Biochemist: What surface of the target does this minibinder cover?

Structural biologist: It covers a patch of strands and an arginine-flanked loop on YkqA, a gamma-glutamylcyclotransferase from Pseudomonadota. All structures here are computed, and whether binding rises or falls is a prediction that no measurement has checked.

Biochemist: The target sequence is MTADDLLHGEHFTYFAYGSCMNLASLSASLRCDAAPYFEGAARLDGYRLAFNYASLNEPVCCANIEPAAGAIVEGALYRLPMRMLDALERREGVHLGRYVRCAVEVRGTGRLRMHALTYRGAVTLDCEAAPSARYRDLLVRGLADAGVSAAYRDRTVAYMAGLRDRPPEMQ

The starting binder is GKKKKPGESNAEWVERMMDLPPEESKQFFEKLKKNPKISPEAKKYIDKLLNPETGLKAAEKAYQALVKALEKQ

The predicted pose of the binder on its target:
């Protein structure tokens, strides 16, 4: 199953694990209310959340996912109409090669395991760095919007708090 | 294995089968629907779970109803 195989119907299933879990933030990017398309929390097995995707404008990192045996990522599941794909991918920077399409298998409570579109950073740092305060706040609200487990929320908040800032760029 | 395990409830079994890779999960439920011991009520809920146009919230309700229908058998 390739990511492109998921993009042939009137709708596509999208799994968000970063700032796109924040309903207000995603709605702004789509230029419409995303709430009607939100389907609930979902779990992605065999991946871990990592802050190794460098921001273009600040010495901080954004969320990414990496394969990791035995790990999980929790996030938001949306069923979006195909007309929203361009806006979503503009948000993800796909046209600039920042994030790339990835096909994953996710599970929601009481639902069949399903294929979903997600995005991974195209080029990542070898080390992780803290996100900006603004990005962290978006993500924390996004965890609540997505309805992730309390354990996952608490673990994610603690993980971000333990990350170091990126070294400042040369003056 | 796709067989119900010793001591496994119908709810646990259905949940485990829903957690298979998507193609394998679909094959299991299609086969289950053809089993003559499965009630027409249970078959109806399997149809809802297998229909790609069923909304995810409606699919969750169909899952709960399927488990309940299987317990009646």
């Amino acid at each position: 199953m390739t990511a492109d195989d998921l993009l042939h119907g009137e709708h596509f299933t999208y799994f968000a694990y970063g700032s796109c879990m924040n309903l207000a933030s995603l709605s702004a990017s789509l230029r419409c209310d995303a709430a009607p398309y939100f389907e609930g929390a979902a779990r992605l097995d065999g991946y871990r959340l990592a802050f190794n995707y460098a921001s273009l404008n600040e010495p901080v990192c954004c969320a990414n996912i990496e394969p990791a045996a035995g790990a999980i990522v929790e996030g938001a599941l949306y069923r979006l109409p195909m007309r929203m794909l361009d806006a979503l991918e503009r948000r993800e920077g796909v046209h600039l090669g920042r994030y790339v399409r990835c096909a994953v298998e996710v599970r929601g409570t009481g639902r069949l395991r399903m294929h979903a579109l997600t995005y991974r950073g195209a080029v990542t740092l070898d080390c992780e760095a803290a996100p900006s305060a603004r990005y962290r706040d978006l993500l924390v609200r996004g965890l609540a919007d997505a309805g992730v487990s309390a354990a996952y929320r608490d673990r994610t908040v603690a993980y971000m708090a333990g990350l170091r800032d990126r070294p400042p760029e040369m003056q | 294995g796709k067989k119900k395990k010793p001591g496994e409830s119908n709810a646990e079994w259905v949940e485990r089968m829903m957690d298979l890779p998507p193609e394998e999960s679909k094959q299991f439920f299609e086969k289950l629907k053809k089993n003559p011991k499965i009630s027409p009520e249970a078959k109806k809920y399997i149809d809802k779970l297998l229909n790609p146009e069923t909304g995810l919230k409606a699919a969750e309700k169909a899952y709960q109803a399927l488990v309940k229908a299987l317990e009646k058998q």

What happens with binder mutations Glu15 to Leu and Asp19 to Ser?

Structural biologist: The candidate underperforms badly in silico. Both first-helix acids originally form salt bridges, Glu15 with target Arg107 and Asp19 with target Arg43, Arg107 and Arg113. Neutral replacements cannot, a plausible cause, though the new pose is uncertain.

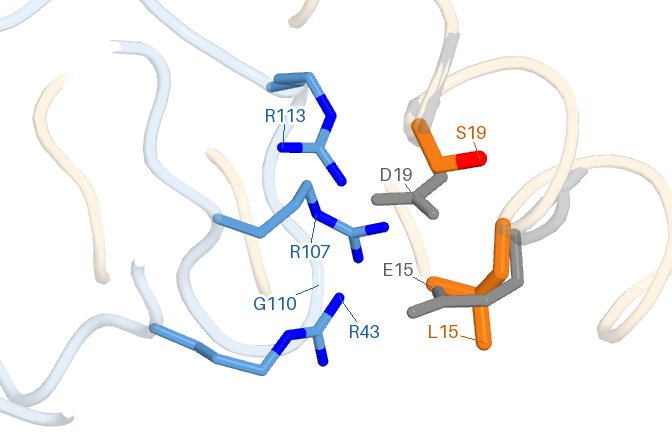
Glu15 to Leu and Asp19 to Ser on the earlier pose near target Arg43, Arg107 and Arg113, with old side chains gray, new ones orange and target residues blue. Each close-up shows one of several predicted models, with close polar atoms joined by dashes; only those that persist from model to model count as bonds in the text.

Biochemist: And Asp19 to Trp with Glu23 to His?

Structural biologist: This also underperforms the starting design by far. Trp puts an uncharged ring beside the target's arginines, and second-helix Glu23, which hydrogen-bonds to target His115, is replaced too. Without a reliable pose, I cannot apportion the loss.

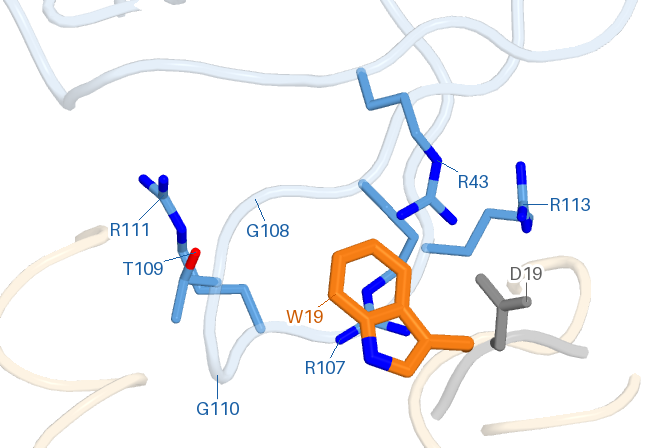
Asp19 to Trp on the earlier pose, near target Arg43, Arg107 and Arg113.

Biochemist: What about Leu20 to Gln?

Structural biologist: It underperforms in silico. This loop leucine only grazes target Arg113, and the candidate cannot be placed with confidence, so contacts explain little.

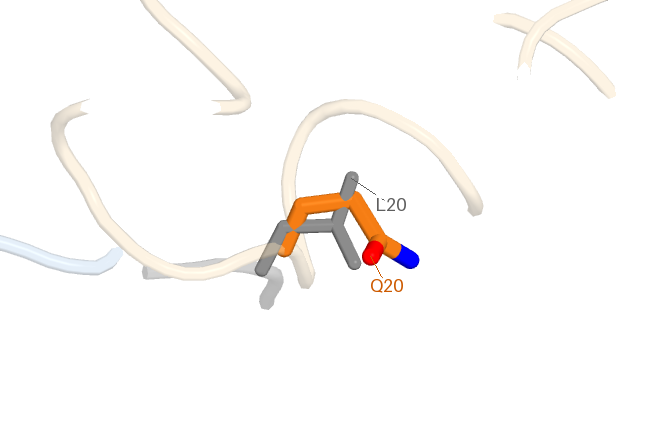
Leu20 to Gln, with no target residue close enough to draw.

Biochemist: Leu20 to Val?

Structural biologist: Val underperforms too, again with an uncertain pose. Since polar and smaller hydrophobic replacements both lose, leucine's shape may support the binder's own loop.

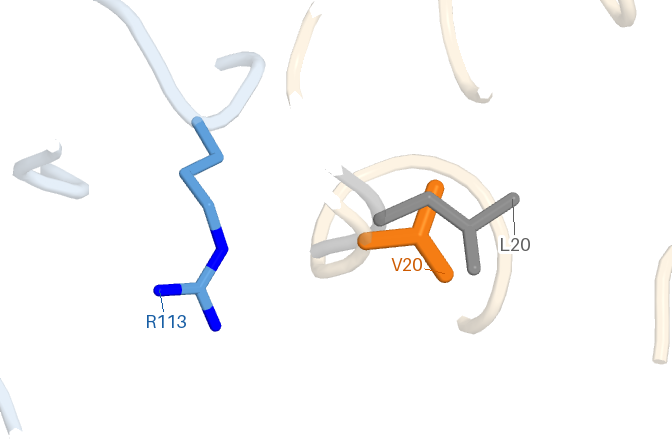
Leu20 to Val beside target Arg113.

Biochemist: How do Pro22 to Glu and Leu56 to Val fare?

Structural biologist: They roughly tie with the starting design, which we keep. In the second helix, Glu22 gains hydrogen bonds to target Glu105 and His115, but brings like charges together at Glu105. In the fourth, the shorter Val56 loses target Leu77 and Met114. Gains and losses may cancel.

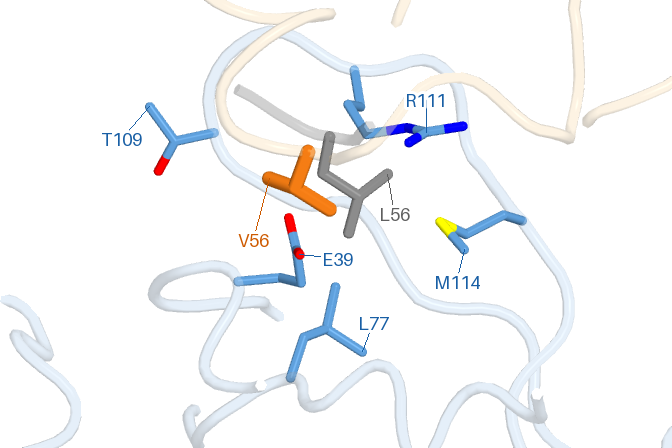
Leu56 to Val near target Glu39, Leu77 and Met114.

Biochemist: Glu60 to Leu with Tyr63 to Gln?

Structural biologist: In silico, the pair underperforms. In the fourth helix, Glu60 originally skims the target loop and Tyr63 rests against its Gly110. Losing that ring might matter, but the new pose is too doubtful to say.

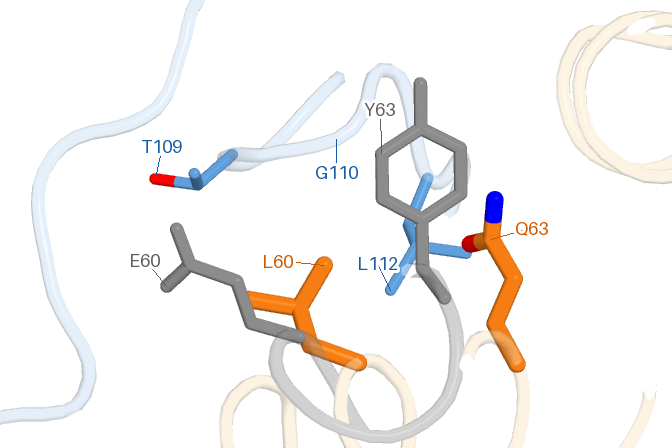
Glu60 to Leu and Tyr63 to Gln near target Thr109, Gly110 and Leu112.

Biochemist: And Pro22 to Val?

Structural biologist: It outperforms the start in silico and becomes the working design. Val keeps proline's contacts with target Glu105, Arg113, Met114 and His115, and adds a backbone hydrogen bond to Glu105, plausibly through the amide hydrogen proline lacks. Glu22 makes that bond too, but carries a charge. The pose also shifts: binder Glu53 reaches target Glu10 and His11, while binder Glu15 loses its salt bridge.

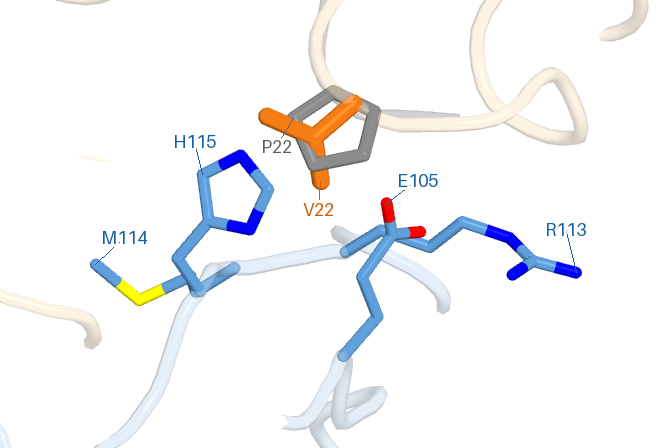
Pro22 to Val beside target Glu105, Arg113, Met114 and His115.

Biochemist: What do Gly55 to Ser and Ala59 to Thr do?

Structural biologist: Together they underperform the working design by a wide margin. Loop position 55 stays peripheral, helical position 59 still meets target Leu112, and binder Lys57 loses contact with target Glu39. That hardly explains so large a drop; the larger residues may strain the binder locally.

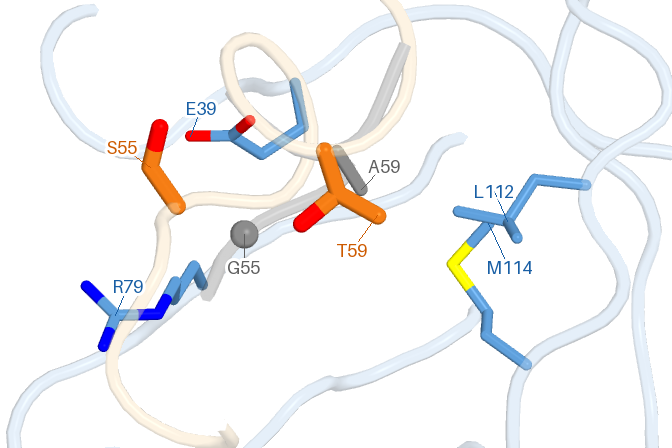
Gly55 to Ser and Ala59 to Thr near target Glu39, Arg79 and Leu112.

Biochemist: Glu60 to Arg?

Structural biologist: That candidate underperforms in silico. Glu60 now lies against target Leu112, whereas Arg only brushes Thr109 and Gly110. The pose shifts, restoring binder Glu15's salt bridge but breaking hydrogen bonds from binder Glu23 and Glu53. A positive charge may suit this arginine-flanked loop poorly.

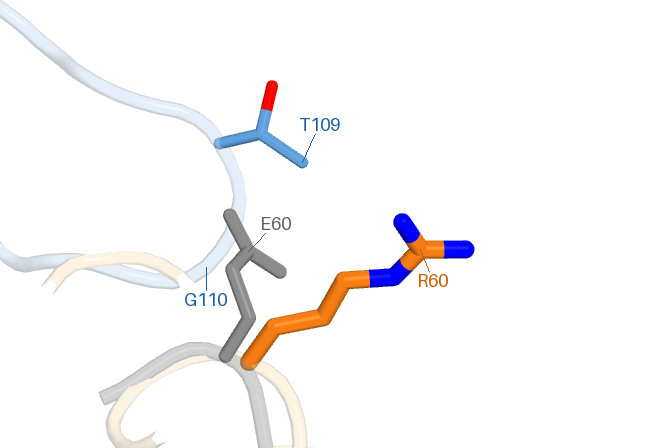
Glu60 to Arg near target Thr109 and Gly110, with the old binder laid onto the new pose.

Biochemist: How about Met18 to Val with Ser25 to Gln?

Structural biologist: The pair outperforms the working design in silico and is carried forward. First-helix Val18 keeps methionine's contact with target Leu112 and adds Arg111, while Gln25 just reaches target Arg113. Binder Glu15, Glu60 and Tyr63 also engage target Arg111, suggesting a snugger fit around the loop. Neither mutation can be credited alone.

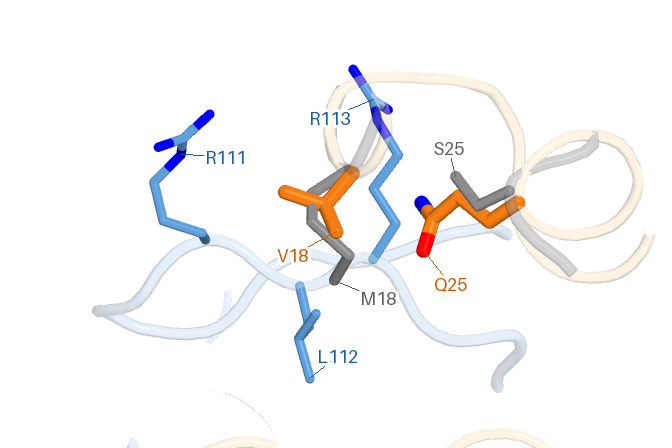
Met18 to Val and Ser25 to Gln near target Arg111, Leu112 and Arg113.

Biochemist: Glu60 to Asn?

Structural biologist: Asn underperforms in silico. Here Glu60 hydrogen-bonds to the backbone of target Arg111 and Leu112, which the shorter, neutral Asn scarcely reaches. Binder Tyr63 loses target Arg111 as well.

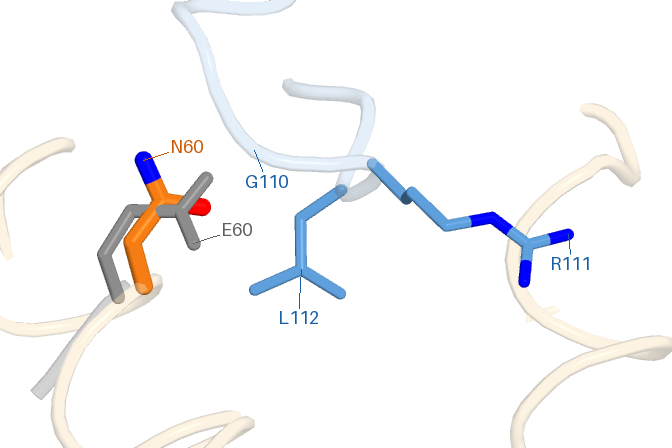
Glu60 to Asn near target Gly110, Arg111 and Leu112.

Biochemist: And Glu60 to Thr?

Structural biologist: Thr comes out about level, so Glu stays. It gives up the same hydrogen bonds, so their loss alone cannot explain Asn's result. Binder Leu56 gains contact with target Gly108, which might compensate.

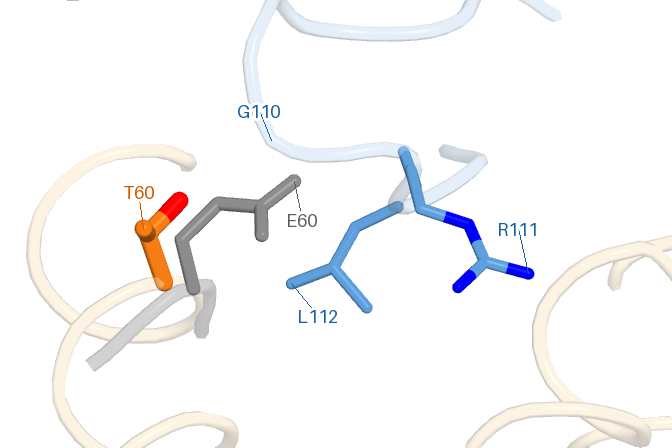
Glu60 to Thr near target Gly110, Arg111 and Leu112.

Biochemist: What about Pro21 to Asn with Leu56 to Arg?

Structural biologist: This candidate underperforms heavily in silico. Loop position 21 remains marginal. Arg56 keeps leucine's contacts and adds hydrogen bonds to target Glu39 and Thr109, while binder Glu23 and Glu53 each lose one. A charge beside target Leu77 and Met114 could be costly, as could losing proline's rigidity.

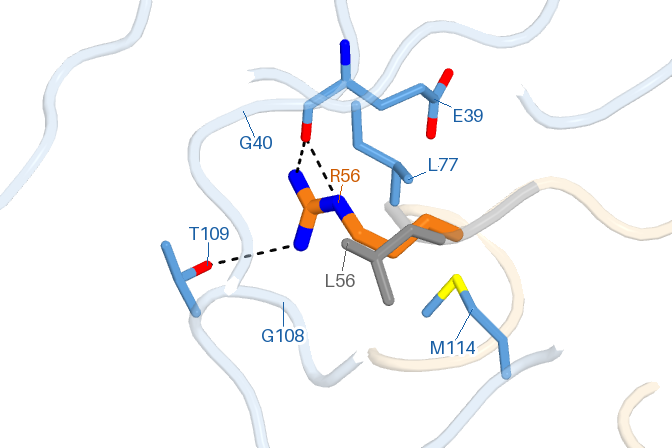
Leu56 to Arg near target Glu39, Leu77, Thr109 and Met114.

Biochemist: Leu20 to Gln with Val22 to Tyr?

Structural biologist: They underperform severely in silico. Gln20 gains a backbone hydrogen bond to target Arg113 and Tyr22 keeps valine's partners, though binder Glu23 loses its bond to target His115. The contacts leave the size unexplained, and since Gln20 loses by itself earlier, Tyr cannot be singled out.

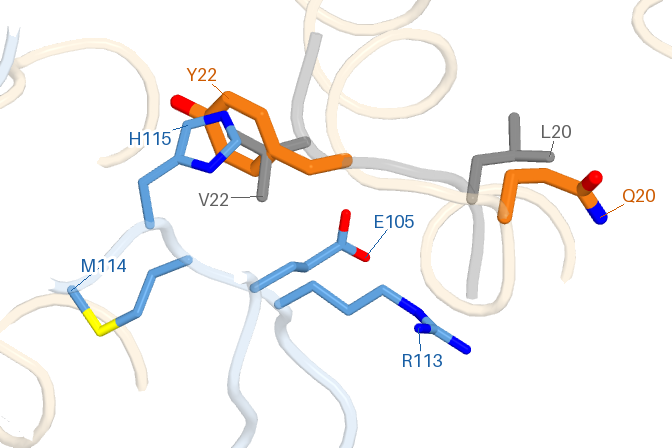
Leu20 to Gln and Val22 to Tyr near target Glu105, Arg113, Met114 and His115.

Biochemist: Thr54 to Ile?

Structural biologist: Ile outperforms Thr in silico and joins the working design. This loop position lightly touches target Arg79 and Met114, and Ile adds a glancing contact with Thr13. A more hydrophobic side chain may suit the methionine, but such faint contacts are a thin explanation.

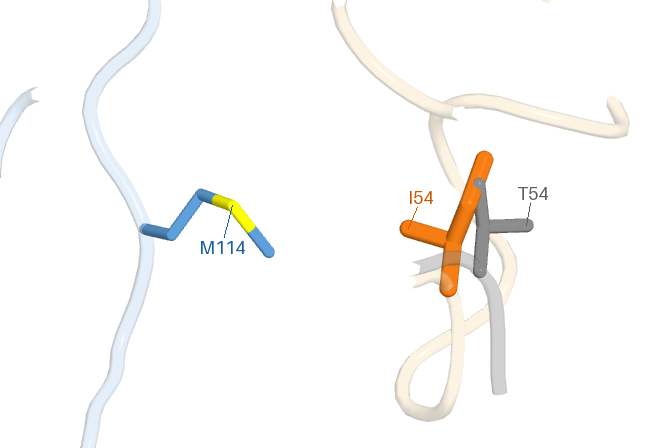
Thr54 to Ile beside target Met114.

Biochemist: And Leu56 to Tyr with Ala65 to Gly?

Structural biologist: In silico this outperforms the working design, and both are kept. Tyr56 retains leucine's contacts with target Glu39, Leu77, Gly108 and Met114, extends to Gly110 and Leu112, and hydrogen-bonds to the backbone of Gly108, Gly110 and Leu112. A ring tipped with a hydroxyl suits hydrophobic surface edged by exposed backbone. Position 65 has no lasting target contact either way, so Tyr is the likelier cause, though it is not isolated.

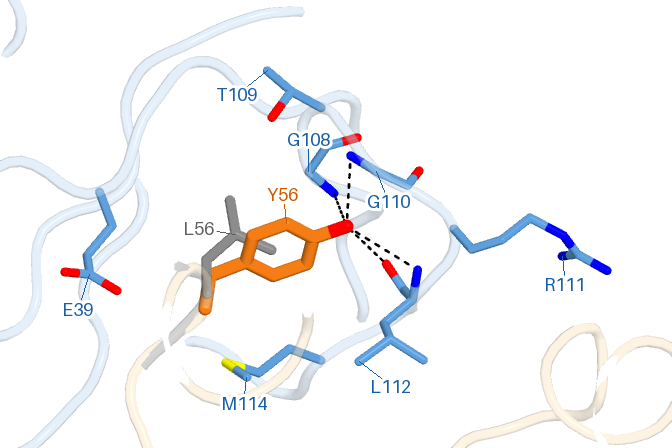
Leu56 to Tyr near target Gly108, Gly110, Leu112 and Met114.

Biochemist: Which design is best overall?

Structural biologist: That last one, which far outperforms the start in silico and has a confidently predicted interface. It carries Val18, Val22, Gln25, Ile54, Tyr56 and Gly65: GKKKKPGESNAEWVERMVDLPVEEQKQFFEKLKKNPKISPEAKKYIDKLLNPEIGYKAAEKAYQGLVKALEKQ

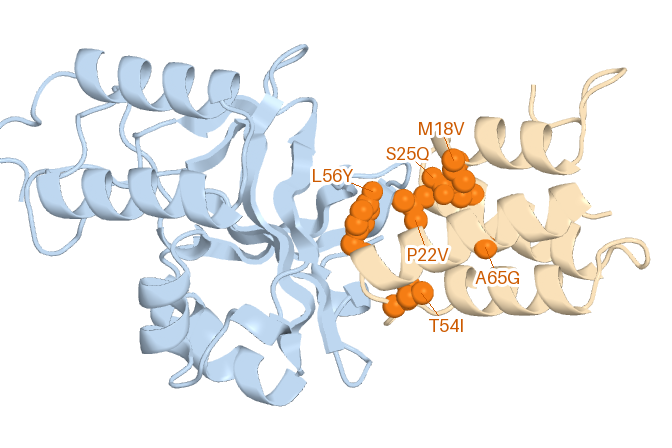
The final complex, target pale blue and binder pale orange, with side chains that differ from the start as orange spheres.

Biochemist: So what does this target want from a binder?

Structural biologist: The predictions favor a close fit around target residues 105 to 115. On the binder, that means compact, uncharged Val22 by target Glu105 and His115, Val18 and Tyr63 against target Leu112, and Tyr56 spanning target Leu77, Met114 and the loop backbone, with Ile54 nearby. Binder Asp19 pairs with target Arg107 and Arg111, while binder Glu15, Glu53 and Glu60 add hydrogen bonds, although Thr is tolerated at 60.

The predictions disfavor Gln or Val at binder position 20 and Arg or Asn at 60. Less certainly, since these mutations come in pairs, they argue against removing the acid at 19, enlarging 55 and 59, or placing Arg at 56.